Mutating a helical minibinder against an Aestuariivita S-adenosyl-L-homocysteine hydrolase

The starting design is a 66-residue minibinder that rests two helices against S-adenosyl-L-homocysteine hydrolase from Aestuariivita, of which the sequence here may be just one domain. All structures and outcomes are computed, not measured, so the predicted effects on binding may be mistaken.

Target: MNKLLCVIALAFVPHATAAQEPICMPGDQLEAALVDWYGEAPMPETVSSPTSTVRLWASEETGTWTLVTYLIDGTACVLNDGQDLDRSVRGADIIAKLMP

Starting design: QKELRKSAAELMKRLMKLFFERAGGSPEAFEKFFEFMSKLLERIKEDPSKFSEEEIEREFEEFMAQ

Folding the sequences together gives this model.
Amino acid sequence: MNKLLCVIALAFVPHATAAQEPICMPGDQLEAALVDWYGEAPMPETVSSPTSTVRLWASEETGTWTLVTYLIDGTACVLNDGQDLDRSVRGADIIAKLMP
Amino acid sequence: QKELRKSAAELMKRLMKLFFERAGGSPEAFEKFFEFMSKLLERIKEDPSKFSEEEIEREFEEFMAQ
Repeated sequence: MNKLLCVIALAFVPHATAAQEPICMPGDQLEAALVDWYGEAPMPETVSSPTSTVRLWASEETGTWTLVTYLIDGTACVLNDGQDLDRSVRGADIIAKLMP
Repeated sequence: QKELRKSAAELMKRLMKLFFERAGGSPEAFEKFFEFMSKLLERIKEDPSKFSEEEIEREFEEFMAQ
């Protein structure tokens, strides 16, 4: 039994699966990946709090999207991502719909 | 062509998730990962007919084993 499994505490997860941990990196690096690798562009609407701003990135060409939160220190994290965005939902409502 | 771009973007999103799951965010590993991904994208752009998810996944596993 390896260390993680000895603790079953991994949950099932053995390990965790890391799919549960958000991807975070300097915001300029994340944005470069969104643009260069996924072809995504920022949608104009945001949802802000005192400590973060959330913005959706999406591509009509690929159909992919990435929901990003930007923290005050310049770190950006992926909150969610997916495909086949429903563009009939408007404005900040689309962000609320895609929040985890 | 749209279908190829969609498949490539989806694959690259999967590789990013796998990298973070396994590497844990080391800055040094992350820089090498970005370089790996940029070279991959360049190859796909140069010759889209050689796009193969199976080959790319194998290259990713070789990259991660380093």

On binder helix 1, Arg5, Lys6, Lys13 and Lys17 form salt bridges with the target's Glu61, Asp84, Glu40 and Asp81, while Met16 and Phe20 cover the target's Ile23 and Met25. Helix 2 gathers Phe33, Phe34, Met37 and Leu41 around the target's Trp37. Each step mutates the working design, meaning the best one so far, and is compared with it.

Step 1, K2L, likely disfavors complex formation. Binder Lys2 only grazes the target's Glu61, whereas leucine packs against it. The added contact doesn't explain the loss, but giving up a positive charge beside an acidic loop might. Lys2 stays.

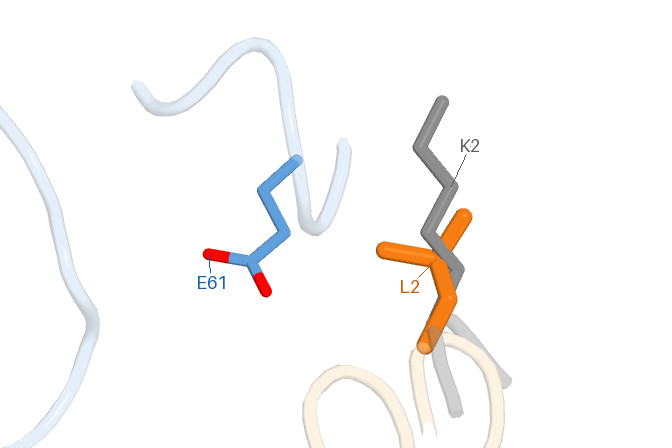
K2L beside target Glu61, with the old side chain gray, the new one orange and target residues blue. Only one of the repeated predictions is pictured each time, with dashes for its possible hydrogen bonds; the discussion ignores those that don't recur across predictions.

Step 2, L41K, is predicted to improve binding. Leu41 on helix 2 simply leans on the target's Trp37. Lysine keeps that contact and adds a hydrogen bond to the tryptophan's backbone, and binder Ser38 gains a hydrogen bond to Trp37 too. A greasy stem with a polar tip seems to suit this spot, and L41K joins the working design.

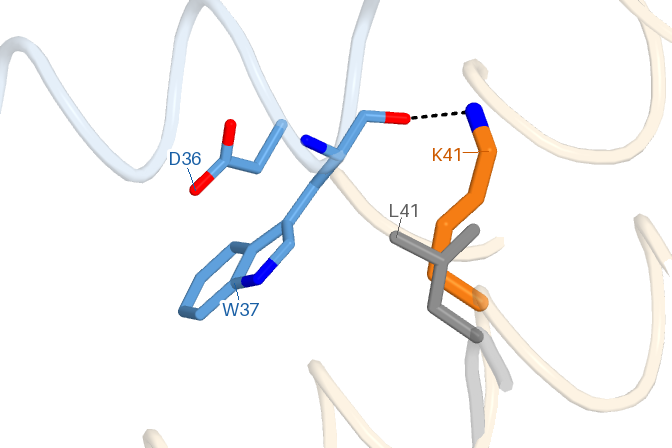
L41K with target Asp36 and Trp37.

For step 3, K13L, the predicted outcome is a large loss. Binder Lys13 lies against the target's Tyr38, forms salt bridges with Glu40 and Asp81, and hydrogen-bonds to Thr66 and the backbone of Trp65. The leucine variant has no reliable pose. Leucine can supply none of those polar interactions, which is probably why, so Lys13 stays.

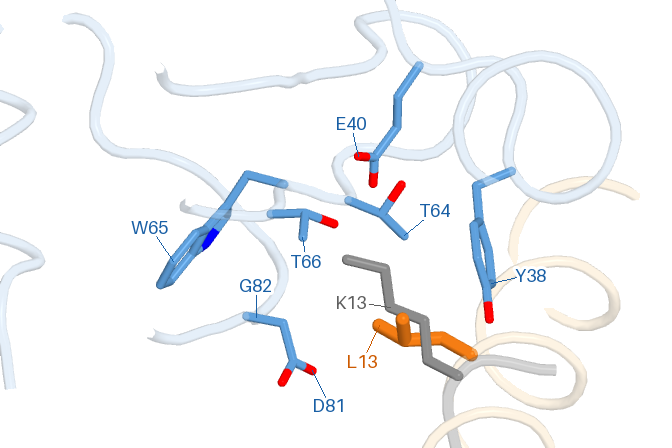
K13L among target Tyr38, Glu40, Trp65, Thr66 and Asp81.

Step 4, M16R, likely disfavors complex formation strongly. Binder Met16 sits against the target's Ile23 and Trp37, and with arginine the complex cannot be placed with confidence. Pushing a charged group into these hydrophobic surroundings is presumably costly. The mutation is dropped.

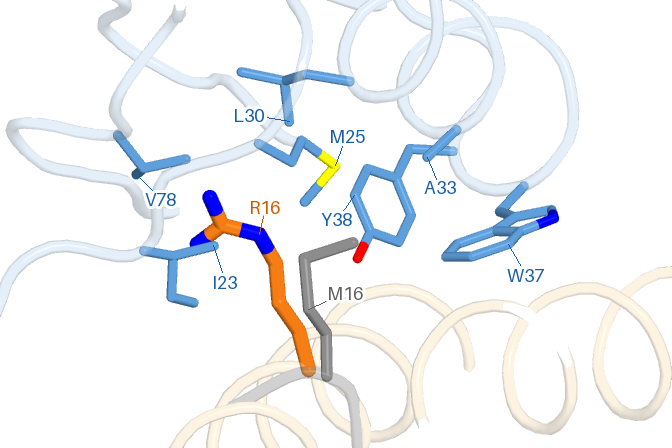
M16R laid onto the earlier design's pose, near target Ile23, Met25, Trp37 and Tyr38.

Step 5, F34I, impairs predicted binding. Binder Phe34 spans the target's Gln29, Ala32, Ala33 and Trp37, while isoleucine reaches only Trp37. The hydrogen bonds from binder Ser38 and Lys41 to that tryptophan also disappear. A short, beta-branched side chain may unsettle this stretch of helix 2, and Phe34 is kept.

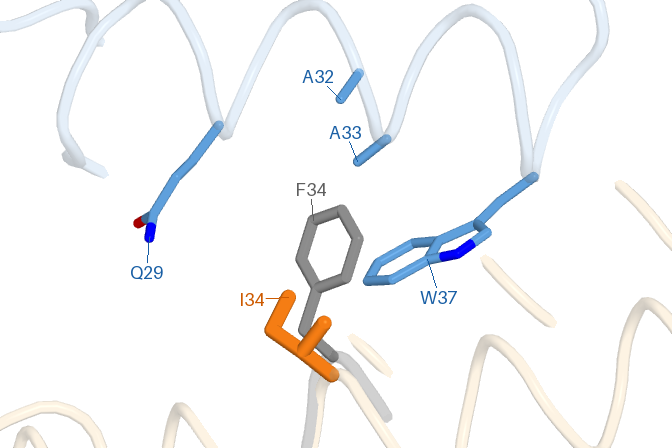
F34I facing target Gln29, Ala32, Ala33 and Trp37.

For step 6, M16L, the computed result is a wash. Leucine holds on to the target's Ile23 but loses methionine's contact with Trp37. Elsewhere, binder Phe33 leaves Trp37 and binder Glu10 gains a hydrogen bond to the target's Gln83. Given the arginine result, hydrophobic character seems to matter more here than exact shape. The working design keeps Met16.

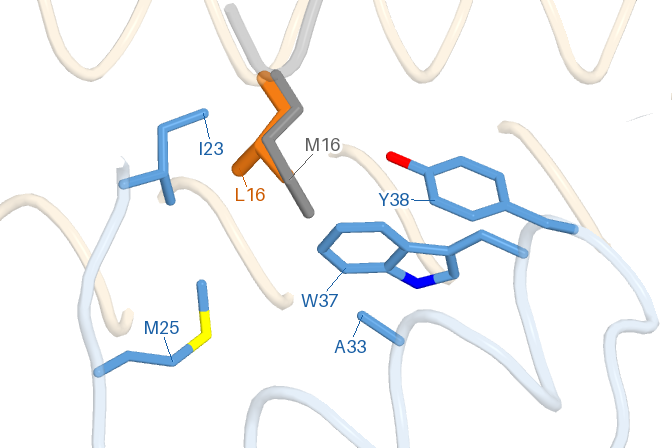
M16L near target Ile23, Met25 and Trp37.

Step 7 combines A9S, K17F and M37F, which together likely disfavor complex formation by a wide margin. Beforehand, binder Ala9 touches the target's Thr62, Lys17 pairs with Asp81, and binder Met37 rests on target Trp37. Afterward there is no dependable pose. A polar group in a snug spot, a lost salt bridge or a crowding ring could each be responsible, and none of the mutations is kept.

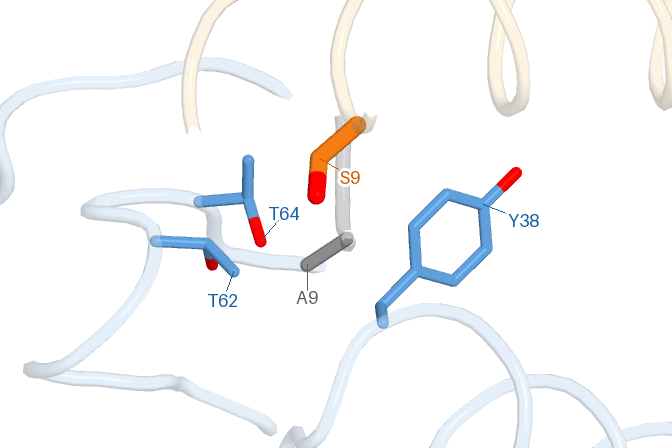
A9S with target Tyr38, Thr62 and Thr64.

Step 8, K6R, improves modelled binding. Like the lysine before it, binder Arg6 lies against the target's Thr62 and Gln83 and forms a salt bridge with Asp84. Unchanged partners don't explain the gain, though the broader guanidinium group may engage them better. K6R is carried forward.

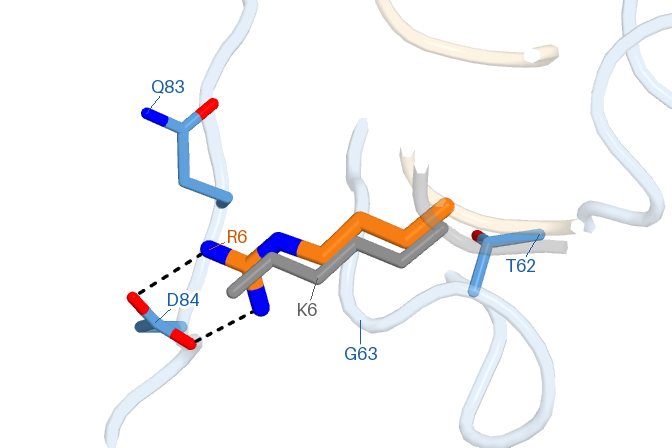
K6R with target Thr62, Gln83 and Asp84.

For step 9, F20L, the predicted outcome is a loss. Binder Phe20 covers the target's Ile23 and Met25, but leucine reaches only Ile23, and binder Met16 loses its own contact with Ile23. This patch appears to need the breadth of the ring, so Phe20 remains.

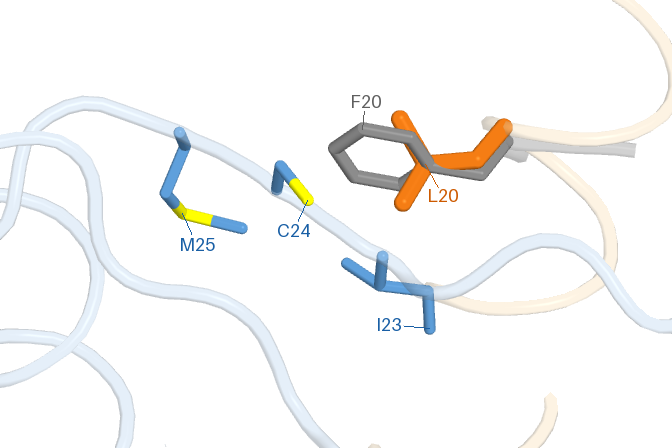
F20L over target Ile23, Cys24 and Met25.

Step 10 brings together E10L, M16L and S38N, which likely favor complex formation. Binder Glu10 only brushes the target's Thr64 and Gln83, whereas leucine settles against both. Leu16 keeps methionine's contacts with Ile23 and Trp37 but not Met25, and Asn38 hydrogen-bonds to Trp37 as serine does. Binder Arg6 also gains a hydrogen bond to Gln83, and Lys13 now touches Thr64.

Better packing and one less negative charge near an acidic surface are plausible reasons. M16L alone made no predicted difference earlier, but neither of the others is tested alone, so the credit goes to the set. All three enter the working design.

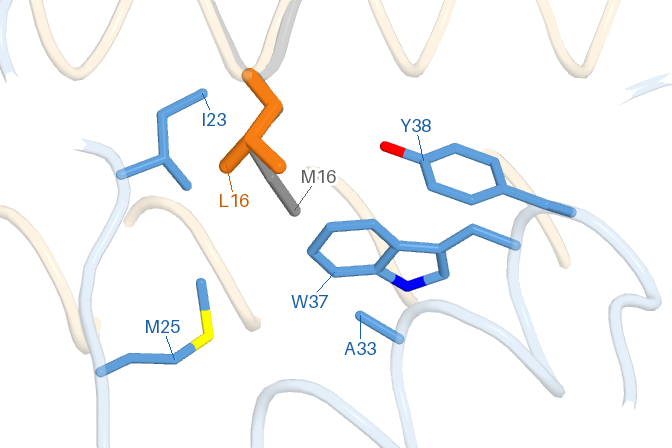
M16L with target Ile23, Met25, Ala33, Trp37 and Tyr38.

Step 11, F34P, is expected to impair binding. Binder Phe34 contacts the target's Gln29, Ala33 and Trp37, while proline hardly reaches even Trp37. Binder Phe33 picks up the tryptophan, but on helix 1, Ala9, Lys13 and Leu16 lose contact with target Tyr38, Thr64 and Trp37, respectively. Proline may distort helix 2 enough to shift the whole binder, and it is not adopted.

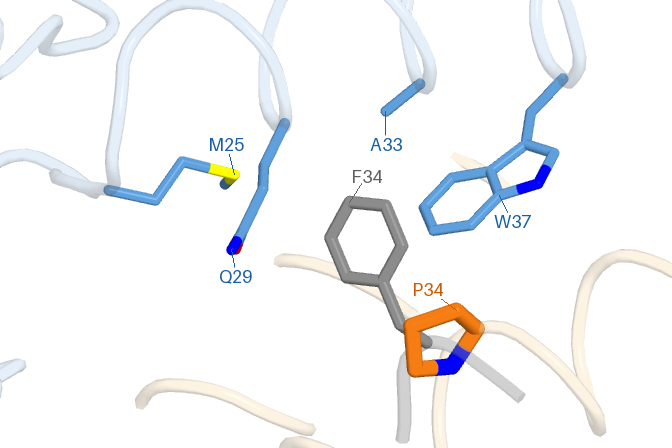
F34P near target Met25, Gln29, Ala33 and Trp37.

For step 12, E21Y, the predicted outcome is a wash. The binder's Glu21 only skims the target residue that happens also to be Glu21, and tyrosine finds no lasting contact. The position seems too peripheral to matter much, and the working design is unchanged.

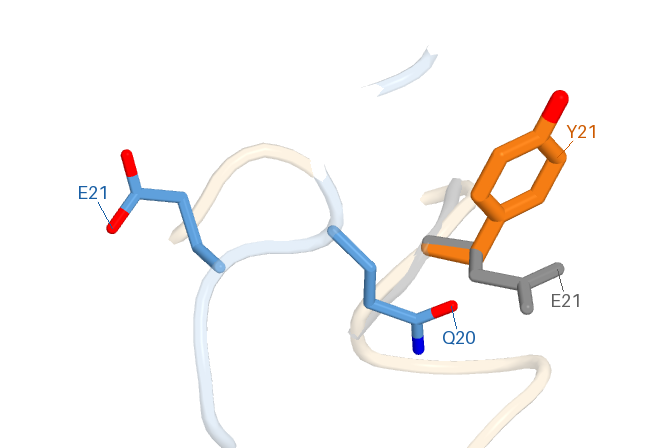
Binder mutation E21Y near target Gln20 and Glu21.

Step 13 applies K17R, F20L and N38D, which likely disfavor complex formation heavily. Binder Arg17 gives up lysine's salt bridge to the target's Asp81, instead lying against Gln20 and Ile23 and hydrogen-bonding to the backbone of target Glu21. Leu20 keeps Ile23 but loses Cys24 and Met25, while Asp38 preserves the hydrogen bond to Trp37.

Binder Leu16 and Phe33 pick up Met25 and Trp37, respectively, and Lys13 leaves Thr64. F20L already lowered predicted binding alone, and the missing salt bridge and new negative charge may add to that. The set is discarded.

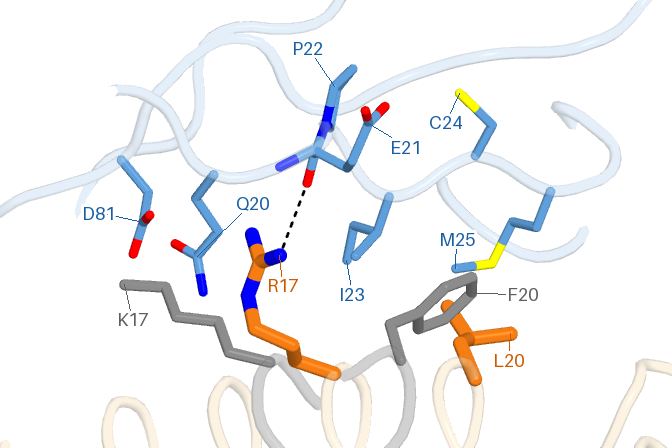
F20L and K17R with target Gln20, Glu21, Ile23, Cys24, Met25 and Asp81.

Step 14, with K17R, F30L and N38V, doesn't appreciably move predicted binding. This time binder Arg17 keeps the salt bridge to the target's Asp81 and also touches Ile23. Leu30 trades phenylalanine's contact with Met25 for Gln29. Around target Trp37, Val38 makes only glancing contact in place of a hydrogen bond, Lys41 loses its backbone hydrogen bond, and Leu16 withdraws as Phe33 comes in. The changes may offset each other or each matter little. None is carried forward.

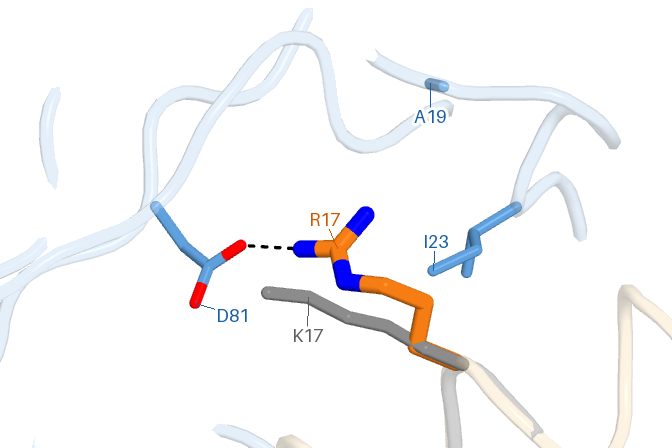
K17R with target Ala19, Ile23 and Asp81.

For step 15, with A9L, F30S and N38W, the computed outcome is a large loss. In the working design, Ala9 fits against the target's Tyr38 and Thr62, Phe30 covers Met25, and Asn38 hydrogen-bonds to Trp37. The variant yields no trustworthy pose. Leucine or tryptophan may be too bulky, and serine removes hydrophobic cover, but these effects can't be separated. The working design stands.

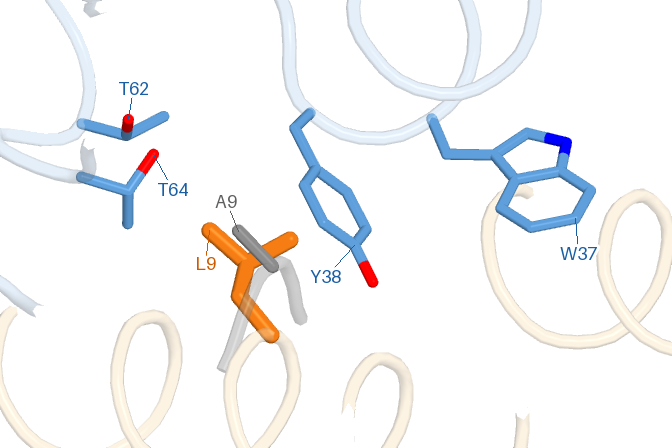
A9L among target Trp37, Tyr38, Thr62 and Thr64.

Step 16 makes F20V, F34V and N38L, which likely disfavor complex formation sharply. Of the target residues under the two rings, binder Val20 retains only Ile23 and Val34 only Trp37. Leu38 loses asparagine's hydrogen bond and finds no steady partner. Binder Phe30 leaves Met25, Lys13 leaves Thr64, Phe33 gains Trp37, and Lys41 shifts its backbone hydrogen bond from Trp37 to Asp36. The loss fits the earlier single mutations at 20 and 34, though no one change can be blamed. The set is dropped.

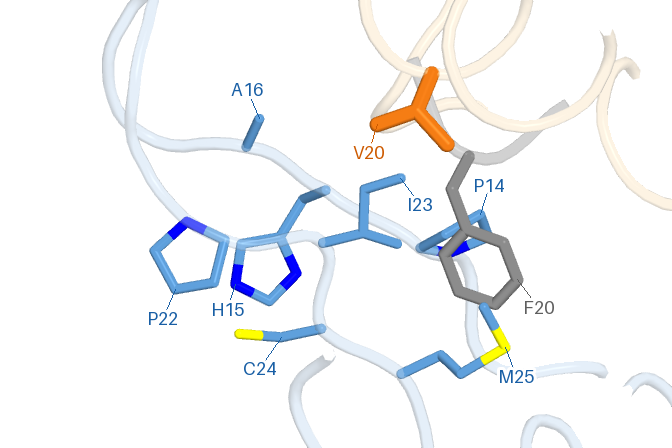
F20V near target Pro22, Ile23, Cys24 and Met25.

Step 17, F34K, leaves modelled binding about where it is. Binder Lys34 keeps the target's Trp37 but gives up Gln29 and Ala33. Binder Phe33 moves onto the tryptophan, while Leu16 and Lys41 stop packing against it. Lost reach alone therefore can't explain the isoleucine and proline results. Lysine may get by because it is long, unbranched and comfortable in a helix. Phe34 stays.

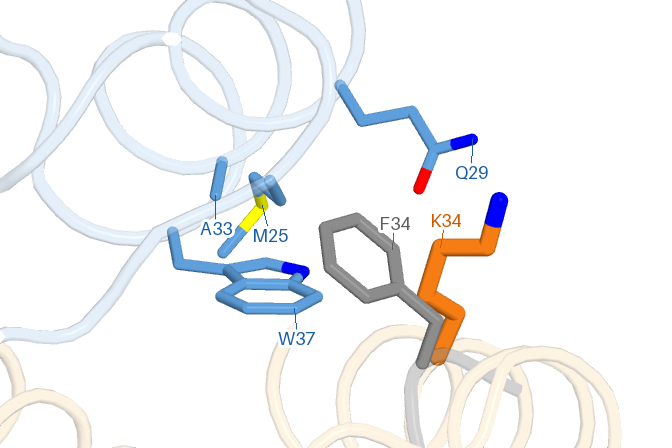
F34K with target Met25, Gln29, Ala33 and Trp37.

The best design overall is the one from step 10, carrying K6R, E10L, M16L, S38N and L41K. It is predicted to bind far better than the start, with a confidently modelled interface.

Final design: QKELRRSAALLMKRLLKLFFERAGGSPEAFEKFFEFMNKLKERIKEDPSKFSEEEIEREFEEFMAQ

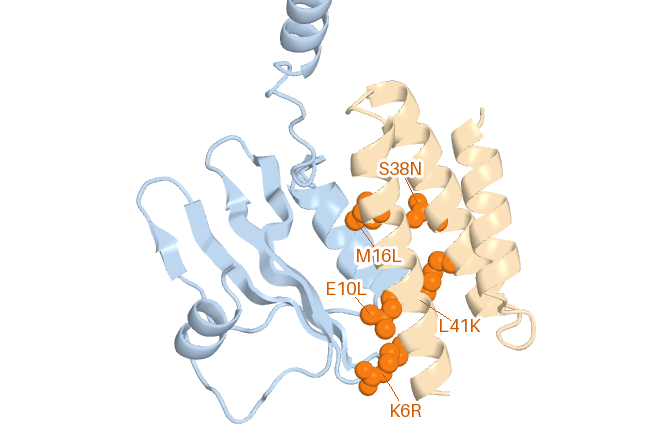
The final complex, with the target pale blue, the binder pale orange and side chains that differ from the start as orange spheres.

Against the target's acidic surface, the predictions favor positive charge along binder helix 1. Lys13, held between target Glu40 and Asp81, is the clearest requirement. Arginine is preferred at binder position 6 beside Asp84, and lysine beats leucine at 2 near Glu61. Binder Arg5 and Lys17 supply further salt bridges, though neither is tested alone. The best design also has a small alanine at 9 and a leucine at 10, choices supported only by combined mutations.

Over the target's Ile23, Met25 and Trp37, the predictions favor hydrophobic cover, with methionine or leucine at binder position 16 and phenylalanine at 20. Position 34 takes phenylalanine or a long, helix-friendly lysine, and lysine at 41 can both pack against Trp37 and hydrogen-bond to its backbone. Asparagine at 38 adds a hydrogen bond that appears dispensable. The changes they argue against are removing the charge at 13, introducing arginine at 16, shrinking the ring at 20, and putting proline or a beta-branched residue at 34.